# A minibinder against a sensory rhodopsin transducer

The binder covered a patch of β-strands and an adjoining loop on a sensory rhodopsin transducer from Pseudomonadota. This surface mixed hydrophobic and polar side chains with exposed backbone groups.

Target sequence: MSEALGKKVWAFPDAFLPAKGHPYKTTNHGDQFSHESLCIINYDKNSAEIVLDFLYEDQDPIENYIFTMKGKRSIHLRLDDIEINNQKLPREKPYSIVLKSNINVVAQLSRLDTTSEHNAFMTAMGWGSDV

Starting 72-residue binder: SNRFVPLYEVGNALFLRFRGRYFLNFQGPSGNTYQYEVKNKDPRRMREIYRRAFEKGILTEEEFEELLRLVQ

Co-folded model of the target and the binder:
Amino acid sequence: MSEALGKKVWAFPDAFLPAKGHPYKTTNHGDQFSHESLCIINYDKNSAEIVLDFLYEDQDPIENYIFTMKGKRSIHLRLDDIEINNQKLPREKPYSIVLKSNINVVAQLSRLDTTSEHNAFMTAMGWGSDV
Amino acid sequence: SNRFVPLYEVGNALFLRFRGRYFLNFQGPSGNTYQYEVKNKDPRRMREIYRRAFEKGILTEEEFEELLRLVQ
């Protein structure tokens, strides 16, 4: 019997959607452009109800982005593909992510930057909190 | 709390309440997610949003008609 995996609150202080950049073929998934993925594991049998808030340096937060994920699943949410009130998250603007869930999850942020010929990848585990 | 209250769900559309605010969430054909806030359950705004989702190919005609009947 294993312990519960993960936390209910996660912070990612350093998020950034670069400019779209140039096409880059990294895998068998065709051309990739600059993006960030929020990677989440729900190892619980029950569905997770997740809320994201996006915090910015010079504008009000974009709050209450809500979704669910099934139990015993992994997702890779493309932050460049979400739409809120018919608008995508701004590119080229530093931001932070706060994730809140009704059950324990584990979360990681990844970034691909294709704005130069030297493509850059970054991945960071979130800061999990017991609050 | 971090829980939302589902009000109804038809196909790829979920109408919900969270902390006194109302949202329509759709999962699009590419797996992307669209979310719209609907202040005060405004029925004209909801119908407009359902029409947009139908035009984007997110909703079948049957689902669109069912969602229009649920507005009010």

In the starting model, binder strand 4 paired backbone to backbone with target loop residues Glu83 and Asn85. Binder Phe4, Leu16, Phe18 and Phe23 gathered around target Ile66. All structures and outcomes here were computed, and no affinity was measured. Each variant carried replacements in the binder and was compared with the baseline, the best design up to that point.

## Strand 4 along the target backbone

Variant 1 combined Thr33→Tyr with Gln35→Leu and was predicted to be neutral, so the baseline stayed. Tyr33 reached target Phe67, Leu77 and the Thr68 backbone but lost the pairing with Glu83. Leu35 kept its own backbone pairing and packed against target Tyr65 and Ile66, without glutamine's hydrogen bonds to the Asn64 and Ile66 backbone. Gains and losses may have cancelled.

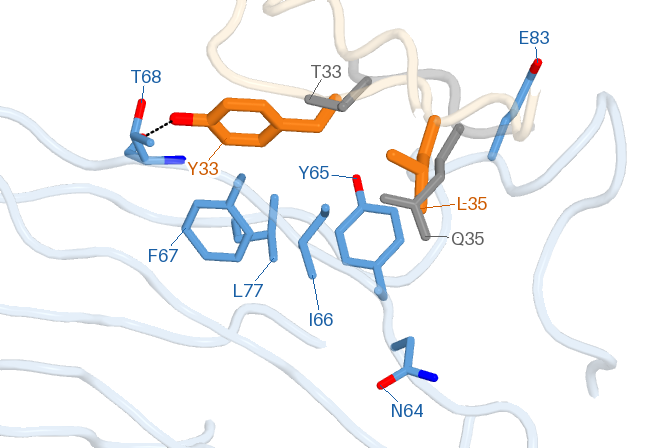
Gln35→Leu and Thr33→Tyr near target Tyr65, Ile66, Phe67 and Glu83, with old side chains gray, new ones orange and target residues blue. Only one of the repeated predictions is pictured each time, with dashes for its possible hydrogen bonds; the description keeps to bonds found in a majority of the models.

## The N-terminal loop

Phe4→Ile, in variant 2, was predicted to bind more tightly and became the baseline. Phenylalanine had rested on target Glu49, Ile66 and Thr68. Isoleucine gave up Thr68, kept the others and added a hydrogen bond from its backbone to Glu49. A smaller hydrophobic side chain may have let the loop settle closer.

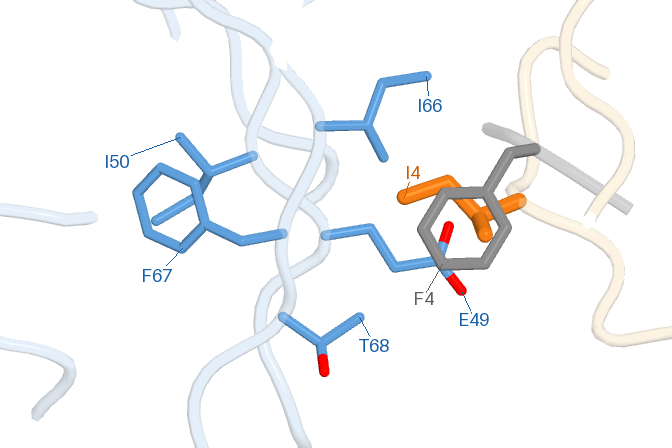
Phe4→Ile beside target Glu49, Ile66 and Thr68.

Variant 3, Arg3→Asn with Ile4→Arg, was computed to be unfavorable and was dropped. Arg3 had formed a salt bridge with target Glu49, whereas Asn3 found no stable partner. Arg4 lay against Glu49 but lost the backbone hydrogen bond and the packing on target Ile66. Moving the positive charge along the loop apparently did not make up for these losses.

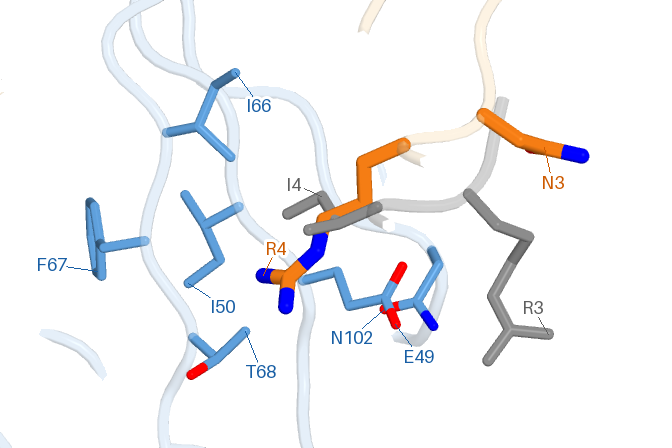
Arg3→Asn and Ile4→Arg near target Glu49, Ile66 and Asn102.

## The sheet facing target Asn64 to Ile66

Arg21→Leu and Asn25→Pro, both in strand 3, made variant 4, which was predicted to bind far more weakly and was set aside. No reliable pose emerged. Arg21 had only grazed target Asn64, while Asn25 had hydrogen-bonded to the target Ile66 backbone. Proline cannot donate that bond and tends to disrupt strands, making it the likelier cause, though it was not tested alone.

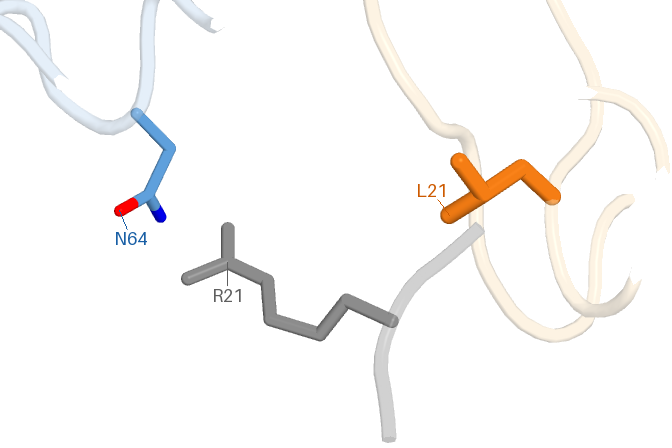
Arg21→Leu near target Asn64, with the variant laid onto the earlier design's pose.

Variant 5 carried only Gln35→Phe and was predicted to be strongly deleterious, leaving the baseline in place. Gln35 had tied both target segments together, bonding to the Asn64 and Ile66 backbone while pairing with Glu83 and Asn85. With phenylalanine the binder could not be placed confidently. Since leucine had been tolerated in variant 1, ring bulk seemed a better explanation than lost hydrogen bonds alone.

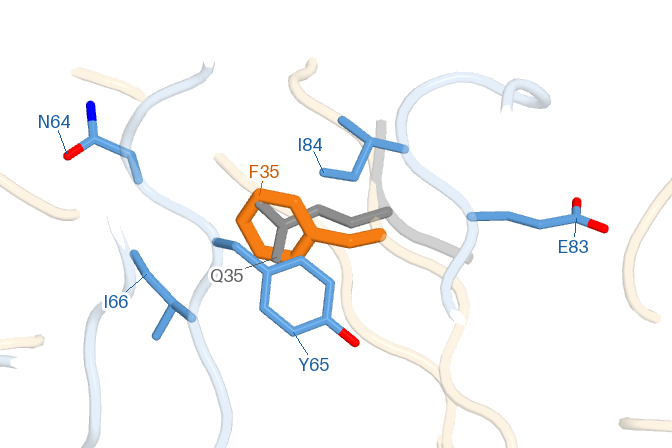
Gln35→Phe among target Asn64, Tyr65, Ile66, Glu83 and Ile84.

Thr33→Gln with Gln35→Val, variant 6, was computed to be highly unfavorable and was discarded. Both original residues had packed on target Tyr65 and paired with the target loop, and the new model gave no dependable pose. Short, β-branched valine may have fitted poorly where glutamine or leucine could reach across, but Gln33 could also have contributed.

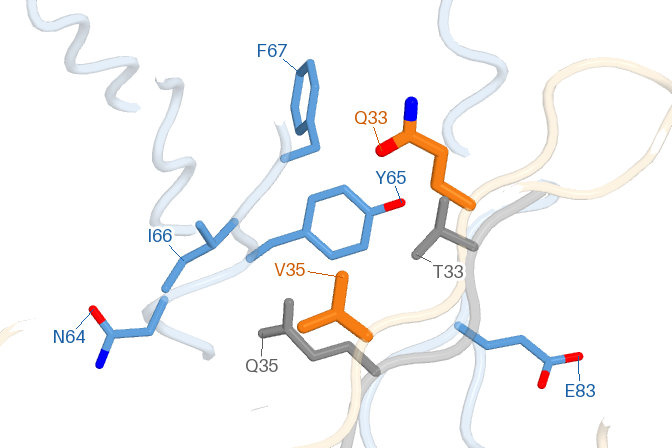
Gln35→Val and Thr33→Gln near target Asn64, Tyr65, Ile66 and Glu83.

In variant 7, Ile4→Lys and Phe18→Val were predicted to weaken binding greatly, and neither was kept. Ile4 and the strand 2 residue Phe18 had both covered target Ile66, with Phe18 also touching Val51. The pose became uncertain. Adding a charge and removing a ring together plausibly stripped too much cover from this hydrophobic patch.

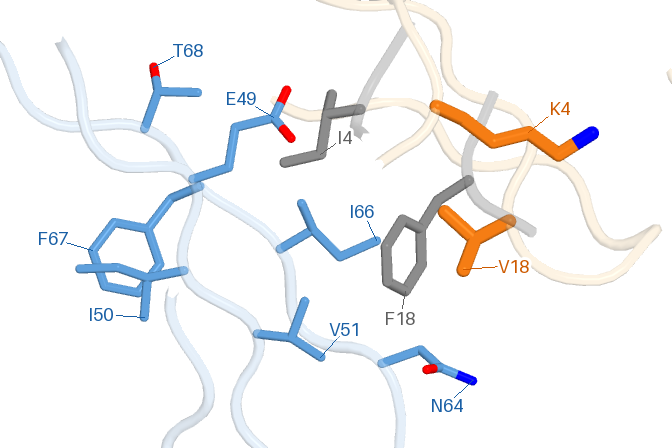
Ile4→Lys and Phe18→Val around target Glu49, Val51 and Ile66.

Variant 8 paired Phe18→Tyr with Asn32→Arg and was predicted to be beneficial, becoming the baseline. Tyr18 preserved the packing on target Val51 and Ile66 and also reached Asn64, where a polar-tipped ring may suit the boundary of the hydrophobic patch. In strand 4, Arg32 still lay against target Asp81 but lost asparagine's hydrogen bond to its backbone. Opposite charges may have helped, although no salt bridge appeared. Neither replacement could be credited separately.

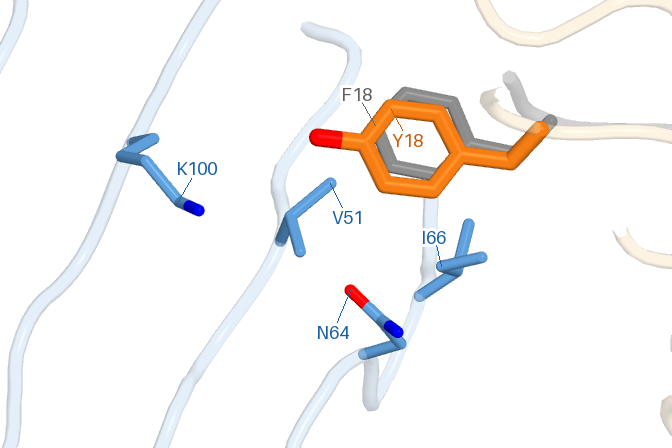
Phe18→Tyr beside target Val51, Asn64, Ile66 and Lys100.

## Contacts with the target loop

Glu37→Asp and Arg52→Glu gave variant 9, which was predicted to bind more weakly and was not retained. Asp37, in strand 4, kept the backbone hydrogen bond to target Asn85. In helix 1, Glu52 hydrogen-bonded to target Asn86, which arginine had only brushed. However, binder Lys56 lost its salt bridge with target Glu83. The added negative charge may have diverted that lysine, though the cause remained uncertain.

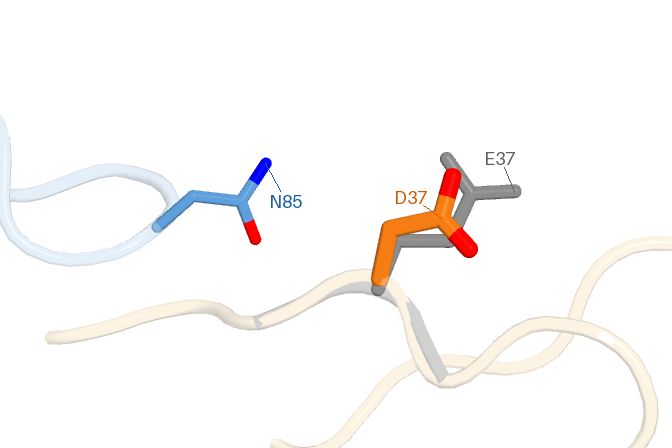
Glu37→Asp next to target Asn85.

Variant 10, Arg19→Val with Thr33→Phe, was computed to be unfavorable, and the baseline held. Valine removed a loop charge close to the similarly charged target Lys100 but scarcely touched Asn64. In this baseline, Thr33 hydrogen-bonded to target Tyr65 and paired with Asp81 and Glu83. Phe33 kept only the Glu83 pairing and packed on Leu77. The lost polar contacts may have outweighed any relief of repulsion.

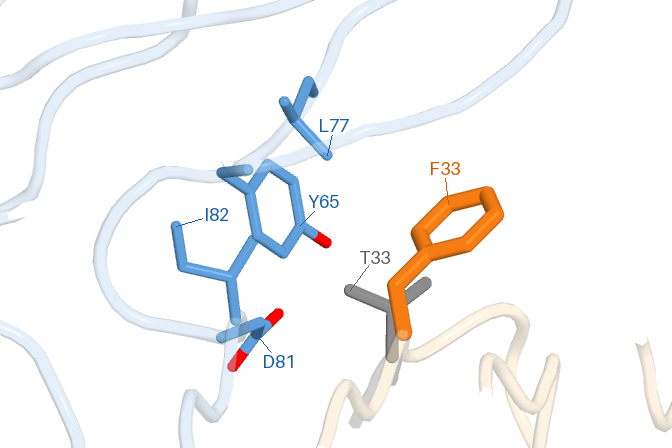
Thr33→Phe near target Tyr65, Leu77, Asp81 and Ile82.

## Around target Asn64, Asp81 and Glu49

Phe23→Leu alone, variant 11, was predicted to be deleterious and was dropped. The strand 3 phenylalanine had spanned target Asn64 and Ile66, but leucine reached only Ile66. This suggested that hydrophobicity was not enough here, and that a ring's reach toward Asn64 mattered.

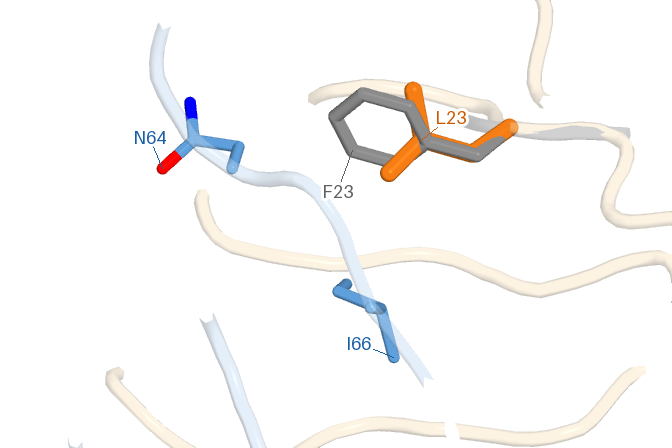
Phe23→Leu facing target Asn64 and Ile66.

Variant 12 introduced Phe23→Ile and Arg32→His; it was predicted to bind more weakly and was not adopted. Ile23 made only marginal contact with target Asn64 and Ile66, and binder Ile4 lost its packing on Glu49. His32 retained target Asp81 and added Leu77 and a hydrogen bond to the Arg78 backbone. Those gains may not have offset the missing ring at position 23.

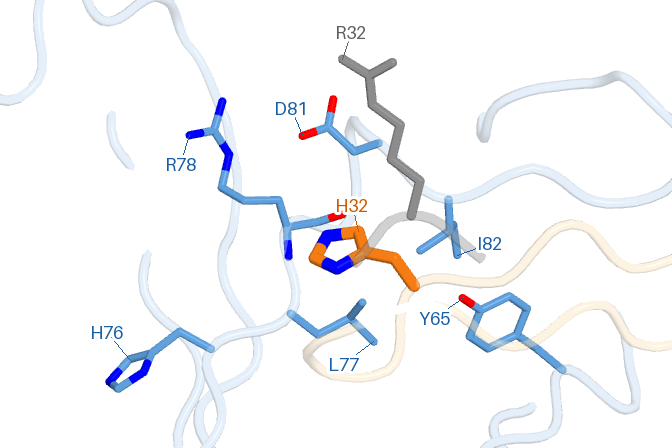
Arg32→His near target Leu77, Arg78 and Asp81, with the old binder laid onto the new pose.

Arg3→Tyr, variant 13, was computed to be unfavorable, so arginine stayed. In this baseline Arg3 only skimmed target Glu49, and tyrosine packed on target Asn102 instead. These contacts did not explain the result well, though a positive charge near Glu49 may have helped even without a steady salt bridge.

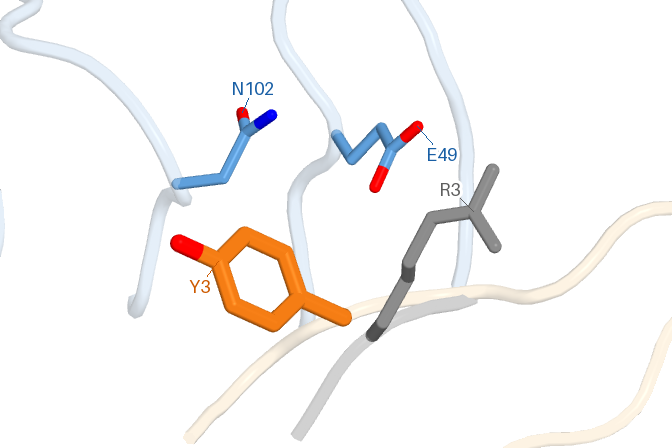
Arg3→Tyr near target Glu49 and Asn102.

Variant 14 combined Arg3→Tyr with Tyr18→Ile and was predicted to bind much more weakly, so it too was discarded. No trustworthy pose remained. Because Tyr3 alone had been less damaging, the extra loss pointed to position 18, where isoleucine probably could not span target Val51, Asn64 and Ile66 as the ring had.

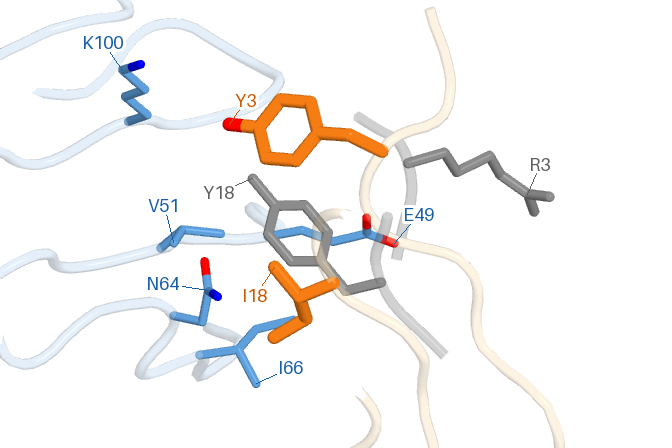
Tyr18→Ile and Arg3→Tyr near target Glu49, Val51, Asn64 and Ile66.

## Strands 3 and 4 beside target Glu63 to Tyr65

Phe23→Tyr with Thr33→Gly, variant 15, was predicted to bind far more tightly and became the baseline. Tyr23 stayed against target Asn64 and gained a hydrogen bond to it, while losing contact with Ile66. Gly33 bonded to target Tyr65 through its backbone and kept the Glu83 pairing, though not the one with Asp81. Binder Arg21 also gained a salt bridge with target Glu63. A polar partner for Asn64 and a closer fit at Tyr65 were both plausible contributors.

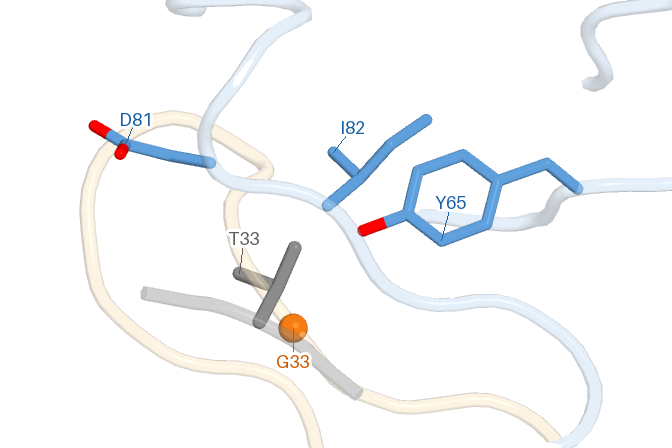
Thr33→Gly near target Tyr65, Asp81 and Ile82.

Variant 16, Arg21→Asn, was predicted to be neutral and did not displace the baseline. The salt bridge with target Glu63 disappeared, and asparagine merely brushed Asn64. That bridge therefore seemed to contribute little, as is common for exposed ion pairs.

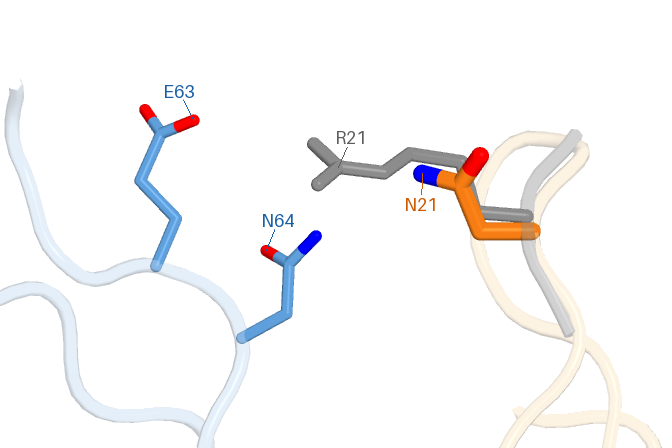
Arg21→Asn beside target Glu63 and Asn64.

Gly33→Lys and Lys56→Glu, in variant 17, left predicted binding about the same and were not carried forward. Lys33 lost the bond to target Tyr65 but packed on Leu77 and Ile82 and paired with both Asp81 and Glu83. Glu56 lost the helix's salt bridge to target Glu83. Elsewhere, binder Arg3 and Ile4 regained bonds to Glu49 and Tyr23 touched Ile66, while binder Arg21, Gln27 and Gly31 lost contacts. With such compensation, neither Gly33 nor Lys56 appeared indispensable.

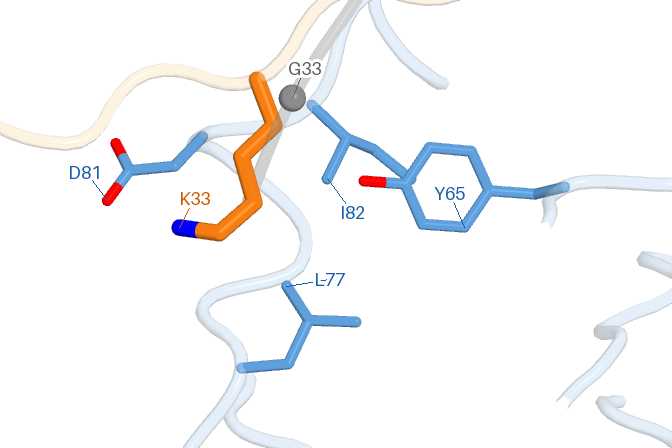
Gly33→Lys near target Tyr65, Leu77, Asp81 and Ile82.

Variant 18 joined Ser30→Tyr with Arg32→Tyr and was predicted to be deleterious, leaving the baseline unchanged. In the loop before strand 4, Tyr30 packed on target Ile75, which serine had barely reached. Tyr32 gave up arginine's packing on target Asp81 and only grazed it, Tyr65 and Leu77. Losing a positive residue beside that aspartate may have cost more than the new packing returned.

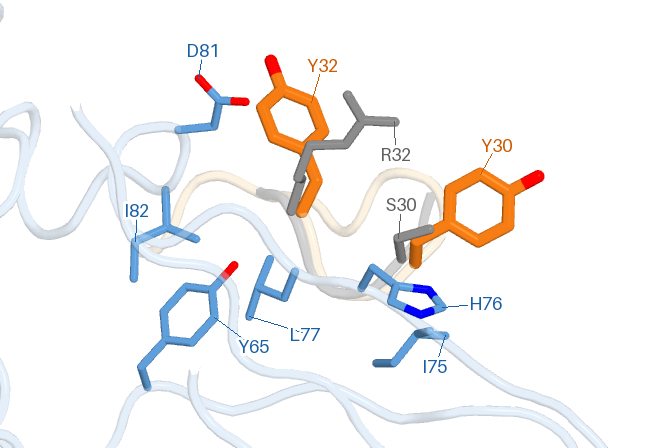
Arg32→Tyr and Ser30→Tyr near target Tyr65, Ile75, Leu77 and Asp81.

## What the target wants from a binder

The best design was variant 15, carrying Phe4→Ile, Phe18→Tyr, Phe23→Tyr, Asn32→Arg and Thr33→Gly. It was predicted to bind far more tightly than the starting design, with a confidently modelled interface.

Final binder sequence: SNRIVPLYEVGNALFLRYRGRYYLNFQGPSGRGYQYEVKNKDPRRMREIYRRAFEKGILTEEEFEELLRLVQ

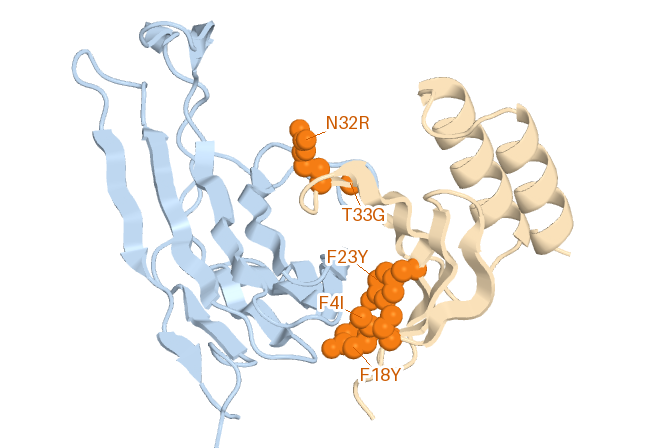
The final complex, with the target pale blue, the binder pale orange and side chains that differ from the start as orange spheres.

The predictions favored hydrophobic cover for target Ile66, supplied by binder Ile4, Leu16 and Tyr18. They also favored aromatic rings at binder positions 18 and 23, with tyrosines meeting target Asn64, although each tyrosine arrived alongside another replacement.

Backbone recognition formed the other half of the modelled interface. Binder strand 4 paired with target Glu83 and Asn85, while Asn25 and Gln35 bonded to the backbone around target Ile66. Position 35 suited glutamine and tolerated leucine alongside Tyr33. Position 33 accepted very different side chains, depending on the accompanying replacements. Arginines at binder positions 3 and 32, near target Glu49 and Asp81, seemed worth keeping, whereas the Arg21 salt bridge appeared optional.

The predictions argued against phenylalanine at binder position 35 and smaller aliphatic residues at 18 or 23. With less certainty, since these came only in pairs of replacements, they also disfavored a positive charge at 4, proline at 25 and valine at 35.